Biochemist: The target is a bacterial terminase small subunit, with this sequence: MHIVSPLGQPPRYDSAWPIILDAIADGSSLKSALRLLNPCPSYSWAKKQLRNDPELKAAYREAQQDRADRLAEQLIELADTPMPEGLDGPSKSAWVQKLRVQIDVRKWTAAKLHPRTYGERLDVSVTETQISITAALAEAERRVIEGKLIDMGE

The starting binder is: SDDDEEQLKKAEKLLQRLQQQLKFKQKLLALLKALKKSLKANGASEKAIDEIQKAIDNVEEIIDEIKIMMLRTVNRIERIIRRIAARRRS

Co-folded model of the target and the binder:
Amino acid sequence: MHIVSPLGQPPRYDSAWPIILDAIADGSSLKSALRLLNPCPSYSWAKKQLRNDPELKAAYREAQQDRADRLAEQLIELADTPMPEGLDGPSKSAWVQKLRVQIDVRKWTAAKLHPRTYGERLDVSVTETQISITAALAEAERRVIEGKLIDMGE
Amino acid sequence: SDDDEEQLKKAEKLLQRLQQQLKFKQKLLALLKALKKSLKANGASEKAIDEIQKAIDNVEEIIDEIKIMMLRTVNRIERIIRRIAARRRS
Repeated sequence: MHIVSPLGQPPRYDSAWPIILDAIADGSSLKSALRLLNPCPSYSWAKKQLRNDPELKAAYREAQQDRADRLAEQLIELADTPMPEGLDGPSKSAWVQKLRVQIDVRKWTAAKLHPRTYGERLDVSVTETQISITAALAEAERRVIEGKLIDMGE
Repeated sequence: SDDDEEQLKKAEKLLQRLQQQLKFKQKLLALLKALKKSLKANGASEKAIDEIQKAIDNVEEIIDEIKIMMLRTVNRIERIIRRIAARRRS
């Protein structure tokens, strides 16, 4: 669909999502893509729009699948990048650690975003989850607080 | 400089903590999604579904933030390693 900007100011919805979707397709997370906008929309705003607009949600899914393809391509680039010569033991250990993270994060993310292509078979057992609805909600709330403390530690 | 080795150790420690938090948040997200599915199948109220959806959105945002911090830390580790290597060659 072609986005047409009216004279003066385009509708906010029309101008925001093409930018977000292009950034996602090029490799950005939703959180990072939202930061391209000024003012930056909230994550909650974006998720609500996706739930309420099936056409937008489909475009978002496609952008995230493009991102998964990009992540998979980057795994090849990582495999082709040699460790620097002459590293001491601690530096070799650090290189291996950061490389493992680079690989694992990309693999896990690609599998989530494009499960048909990159996913392993999911074994989903849901029988025990009903027992702890209140505990699960409380745990999610507590972990959100811990996550924010890590962010603020910069 | 000499504090490159110390900064490398600190960055590695931070990366390990971020990995642990990422794994935990991913498991929590899977649990919340499974819980949402179970609640829907058992006819839970729209209010209960909305509450768990808010939790899901929040955990997804945190996962994105952790990954951003991990990539930042990975980049810092690589820069420090390359500085140490360049210093040892000169």

Structural biologist: All structures and effects of swaps discussed here are computed predictions, not measurements.

Biochemist: Is D57R tolerated without loss of affinity?

Structural biologist: No, predicted affinity falls sharply. Binder Asp57, on helix 2, lies against target Lys47 and forms a salt bridge with target Arg51. Arginine probably turns that attraction into repulsion, and no reliable binding arrangement emerges. The starting design remains the parent sequence.

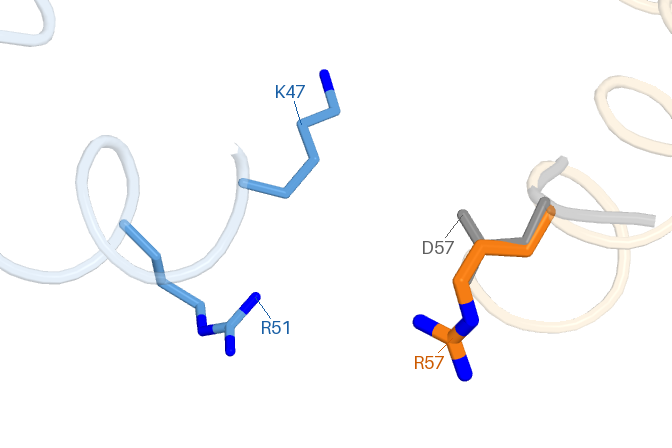
D57R, with the old side chain in gray, the new one in orange, and target Lys47 and Arg51 in blue. Dashes in these pictures mark polar contacts in a single prediction; only those that persist from model to model count as bonds in the text.

Biochemist: Is binding diminished in the L8F+L35W+I84Y candidate?

Structural biologist: Yes, predicted binding is greatly diminished. Binder Leu8 rests on target Ala94, while binder Leu35 and Ile84 only graze target Ala136 and Ser91, respectively. The candidate cannot be placed with confidence. The aromatic rings may crowd the interface, but no single swap can be blamed.

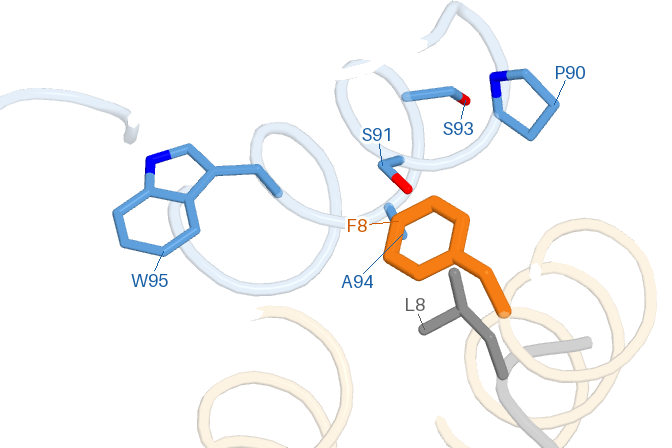
L8F overlaid on the earlier pose, near target Pro90, Ser91 and Ala94.

Biochemist: Is the interaction likely to be reinforced by Q53H+R72Y+I81A?

Structural biologist: No, it is predicted to be badly undermined. Binder His53 adds a hydrogen bond to target Arg51, and R72Y removes a positive charge near target Arg35. However, I81A gives up packing against target Leu87, Ala94 and Trp95 for a backbone hydrogen bond to target Ser91. The binder shifts, and its Leu8 and Glu12 lose their contacts. Lost hydrophobic packing is a plausible cause, though the swaps are not separated.

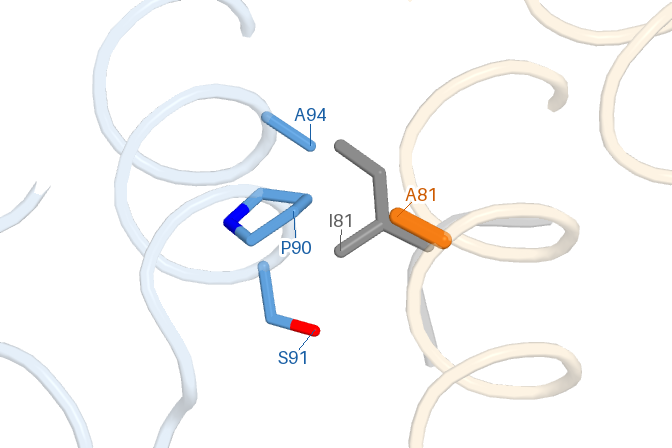
I81A near target Pro90, Ser91 and Ala94, with the old binder overlaid on the new pose.

Biochemist: Is E12P+L28Y+E65A worse at binding than the parent sequence?

Structural biologist: No, it is predicted to be equivalent. Binder Pro12 still touches target Ala94 but loses target Gln97, binder Ala65 touches target Lys31 without the former salt bridge, and binder position 28 makes no lasting contact either way. The binder shifts and loses some packing on target Val101. The contacts do not explain why this costs so little. As with any tie, the parent sequence stays.

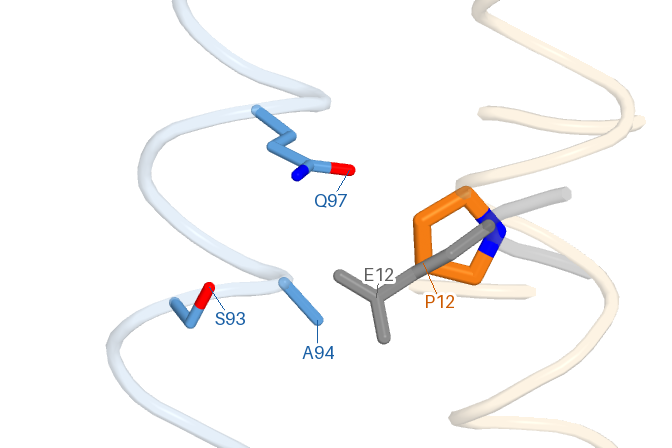
E12P beside target Ser93, Ala94 and Gln97.

Biochemist: Would you rate R72H as positive, negative or null for affinity?

Structural biologist: Most likely null, by the prediction. Binder Arg72 sits near the like charge of target Arg35. With histidine, the pose shifts and this position has no stable contact, so any repulsion relieved seems minor.

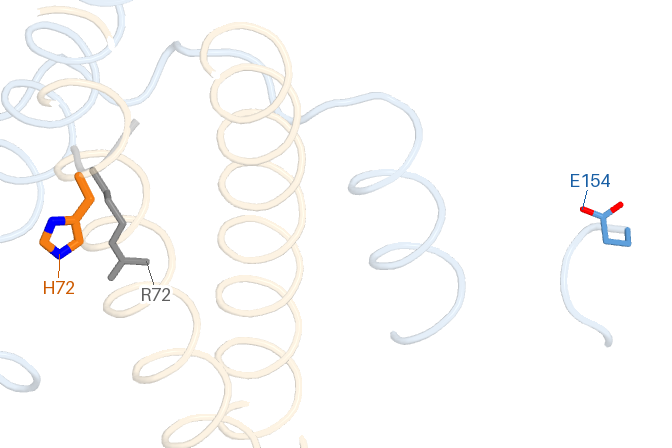
R72H, shown with target Glu154.

Biochemist: What would you anticipate for binding with V74L?

Structural biologist: A steep predicted decline. Binder Val74 nestles among target Lys98, Val101 and Gln102, and with leucine there is no convincing complex. Both residues are hydrophobic, so size or branching probably matters here.

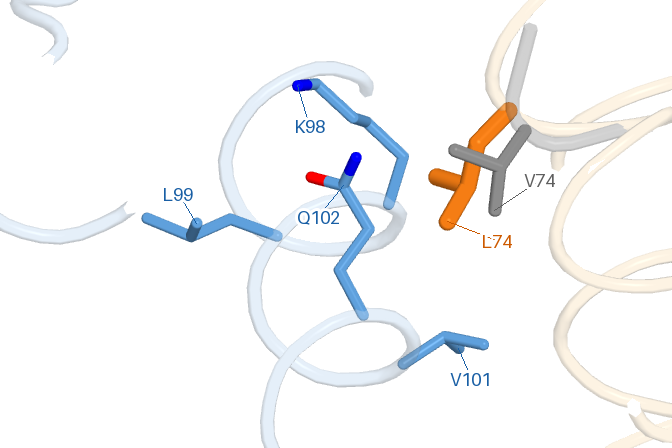
V74L overlaid on the earlier pose, among target Lys98, Val101 and Gln102.

Biochemist: Can the binder take I81M without losing affinity?

Structural biologist: No, a large loss is predicted. Binder Ile81 fits against target Leu87, Ala94 and Trp95, whereas the methionine candidate finds no dependable placement. This patch may prefer a compact, branched side chain to a longer, flexible one.

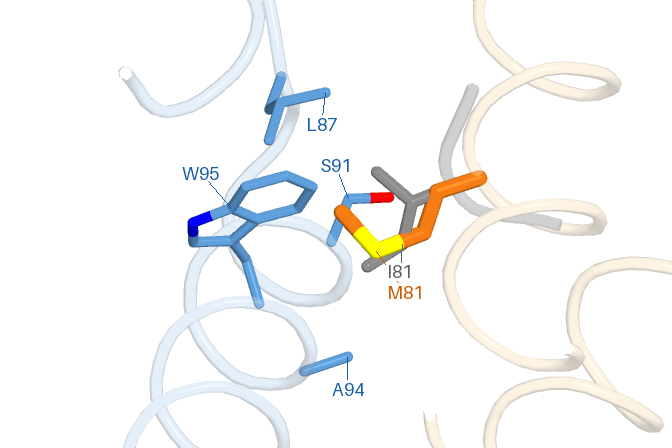
I81M overlaid on the earlier pose, beside target Leu87, Ala94 and Trp95.

Biochemist: Does E5Y diminish binding?

Structural biologist: No, predicted binding is enhanced. Binder Glu5, on helix 1, has no lasting contact, but tyrosine hydrogen-bonds to target Asp88 and lies against both it and target Pro90. These additions seem to extend the interface, although the pose shifts and binder Glu78 loses its packing against target Lys98. E5Y joins the parent sequence.

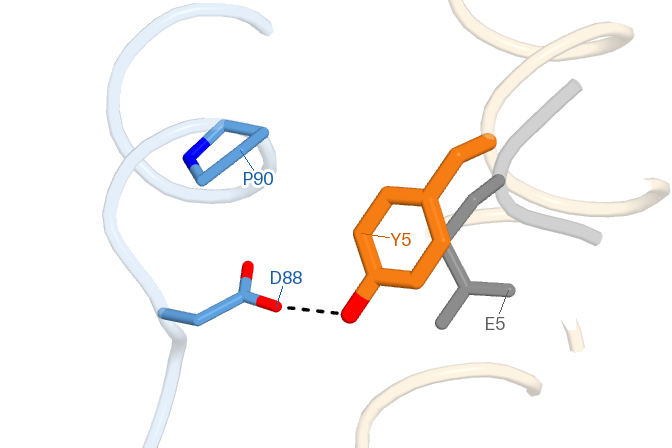
E5Y beside target Asp88 and Pro90.

Biochemist: Is E61D likely to reinforce the interaction?

Structural biologist: No, it is expected to undermine it. Binder Asp61 keeps the salt bridge to target Lys31 and the contact with target Tyr43, but no longer packs against that lysine. Binder Asp64 and Ile68 also lose contacts nearby, suggesting that glutamate's extra reach helps seat this region.

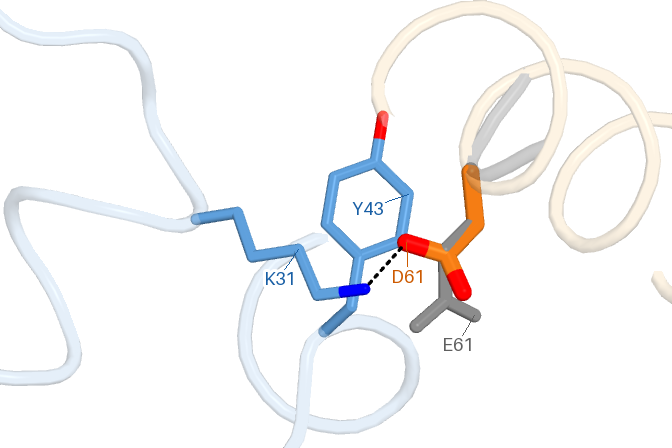
E61D near target Lys31 and Tyr43, with the old binder overlaid on the new pose.

Biochemist: Does the D64E candidate bind worse than the parent sequence?

Structural biologist: No, it is modelled as equivalent. Binder Asp64 touches target Ser29 and hydrogen-bonds to the backbone of target Lys31. Glutamate adds hydrogen bonds to the target's Ser29, Tyr43 and Leu30 backbone, while binder Ile68 loses target Lys31. The extra bonds bring no evident gain, and aspartate stays.

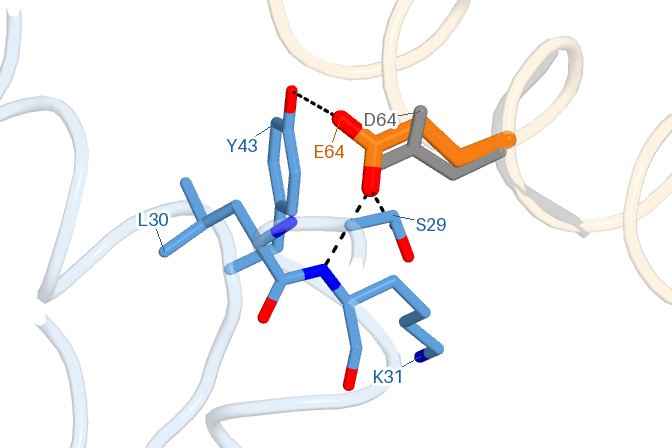
D64E among target Ser29, Leu30, Lys31 and Tyr43.

Biochemist: Is R82L positive, negative or null for affinity?

Structural biologist: Null is the likeliest prediction. Binder Arg82 only brushes target Pro84 and Trp95. Leucine settles against that proline as the pose shifts, apparently adding too little to matter.

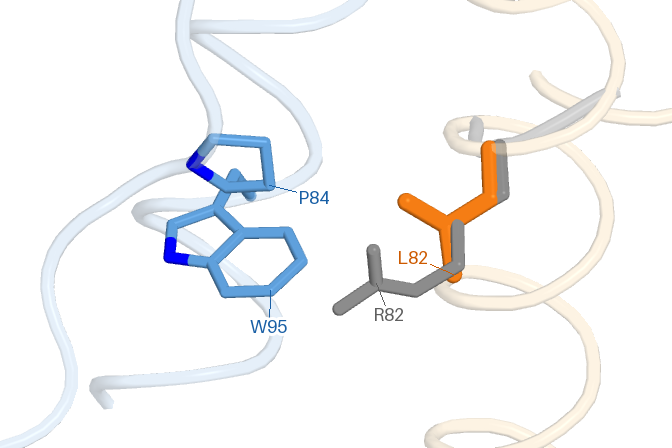
R82L near target Pro84 and Trp95.

Biochemist: If you put Q53I in the binder, what would you expect?

Structural biologist: Essentially no change in predicted binding. Glutamine and isoleucine both lean on target Arg51, so this contact does not appear to need a polar group.

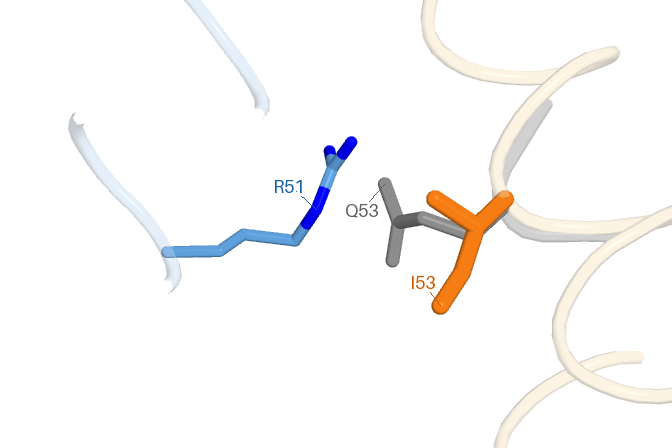
Q53I beside target Arg51.

Biochemist: Is E60D tolerated with affinity intact?

Structural biologist: Yes, computed affinity is about unchanged. Binder Asp60 keeps the salt bridge to target Lys47 and the packing against target Tyr43, and adds a hydrogen bond to that tyrosine. This may offset the contacts binder Asp64 loses with target Ser29 and the Lys31 backbone.

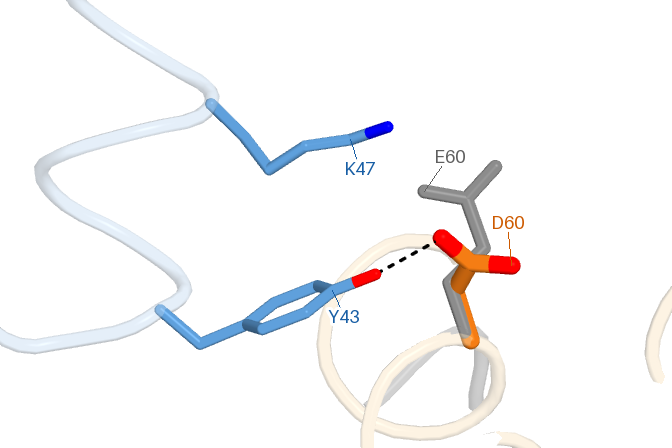
E60D beside target Tyr43 and Lys47.

Biochemist: Is binding diminished with Q20A+D64E+K67I?

Structural biologist: No, it is predicted to be enhanced. Binder position 20 has no stable contact before or after. Binder Glu64 again hydrogen-bonds to target Ser29, Leu30, Lys31 and Tyr43. Binder Ile67 keeps lysine's contact with target Val105, a natural hydrophobic partner, but drops the hydrogen bond to target Thr109. Elsewhere, binder Leu29 reaches target Trp108 and binder Glu60 pairs with target Lys112, while binder Gln19, Ile68 and Met70 lose contacts. All three swaps enter the parent sequence.

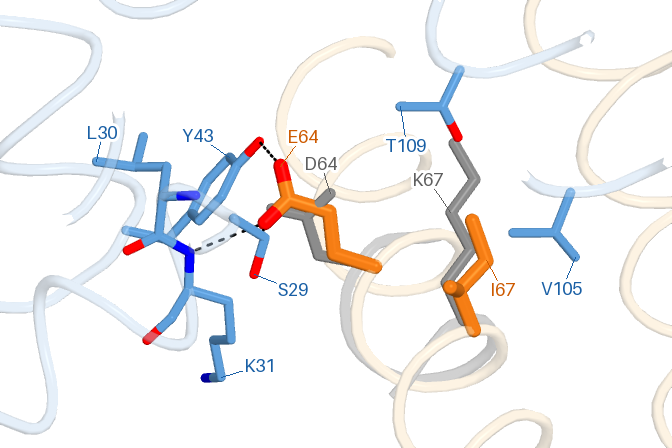
D64E and K67I, with target Ser29, Lys31, Tyr43, Val105 and Thr109.

Biochemist: Would E64D be likely to reinforce the interaction?

Structural biologist: No, the prediction leaves it much as it is. Aspartate still holds target Ser29 and Lys31, but loses the hydrogen bonds to target Ser29, Leu30 and Tyr43. The previous gain therefore probably comes from K67I, Q20A or both. Binder Glu64 stays.

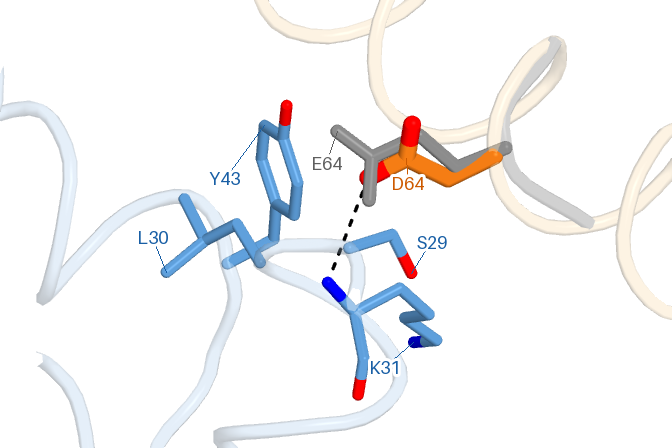
E64D among target Ser29, Leu30, Lys31 and Tyr43.

Biochemist: Is D57Q+E61L+I81F worse at binding than the parent sequence?

Structural biologist: Yes, it is predicted to be far worse. Binder positions 57 and 61 disengage, giving up their salt bridges to target Arg51 and Lys31. Binder Phe81 keeps target Leu87 and Trp95 but loses target Ser91 and Ala94. The pose shifts, and binder Tyr5 loses its hydrogen bond. Each swapped position is sensitive to other single changes, so any could contribute.

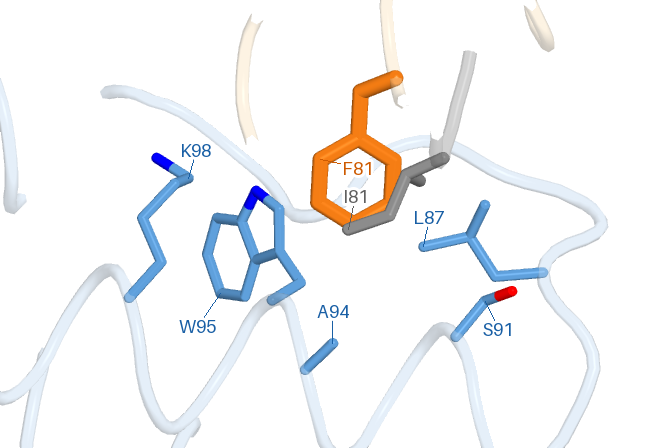
I81F among target Leu87, Ser91, Ala94 and Trp95.

Biochemist: How would you rate K9A+Q16N+E46K for affinity?

Structural biologist: Most likely null, as computed. Binder Asn16 hydrogen-bonds to target Gln97, which glutamine only skims, while binder positions 9 and 46 have no consistent contact either way. The parent sequence is kept.

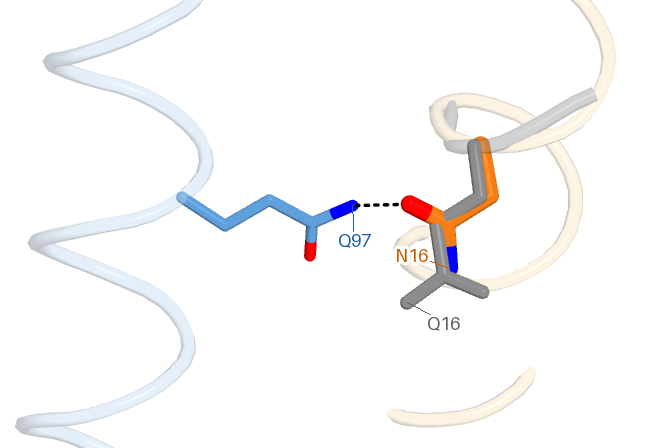
Q16N beside target Gln97.

Biochemist: Which design is best overall?

Structural biologist: The one carrying E5Y+Q20A+D64E+K67I. Its interface is confidently modelled, and it is predicted to bind far better than the start. Its sequence is: SDDDYEQLKKAEKLLQRLQAQLKFKQKLLALLKALKKSLKANGASEKAIDEIQKAIDNVEEIIEEIIIMMLRTVNRIERIIRRIAARRRS

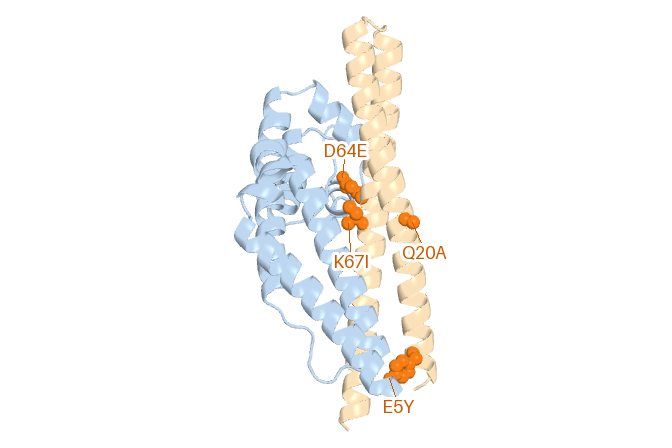
The final complex, with the target in pale blue, the binder in pale orange, and side chains that differ from the start as orange spheres.

Biochemist: What does this target want from a binder?

Structural biologist: The predictions favor acidic residues on binder helix 2 facing target Lys31, Lys47 and Arg51, especially the binder's Asp57 and the full reach of its Glu61. Either acid serves at binder positions 60 and 64. They also favor closely fitting, branched hydrophobic residues: binder Val74 against target Lys98, Val101 and Gln102, and binder Ile81 against target Leu87, Ala94 and Trp95. Binder Tyr5 extends the interface to target Asp88 and Pro90. Binder Ile67 may help against target Val105, though its effect is not separated from that of Q20A.

They disfavor a positive charge at binder position 57, a shorter acid at 61, leucine at 74 and replacing Ile81. Binder positions 53, 72 and 82 appear more forgiving, and extra hydrogen bonds do not guarantee better predicted binding.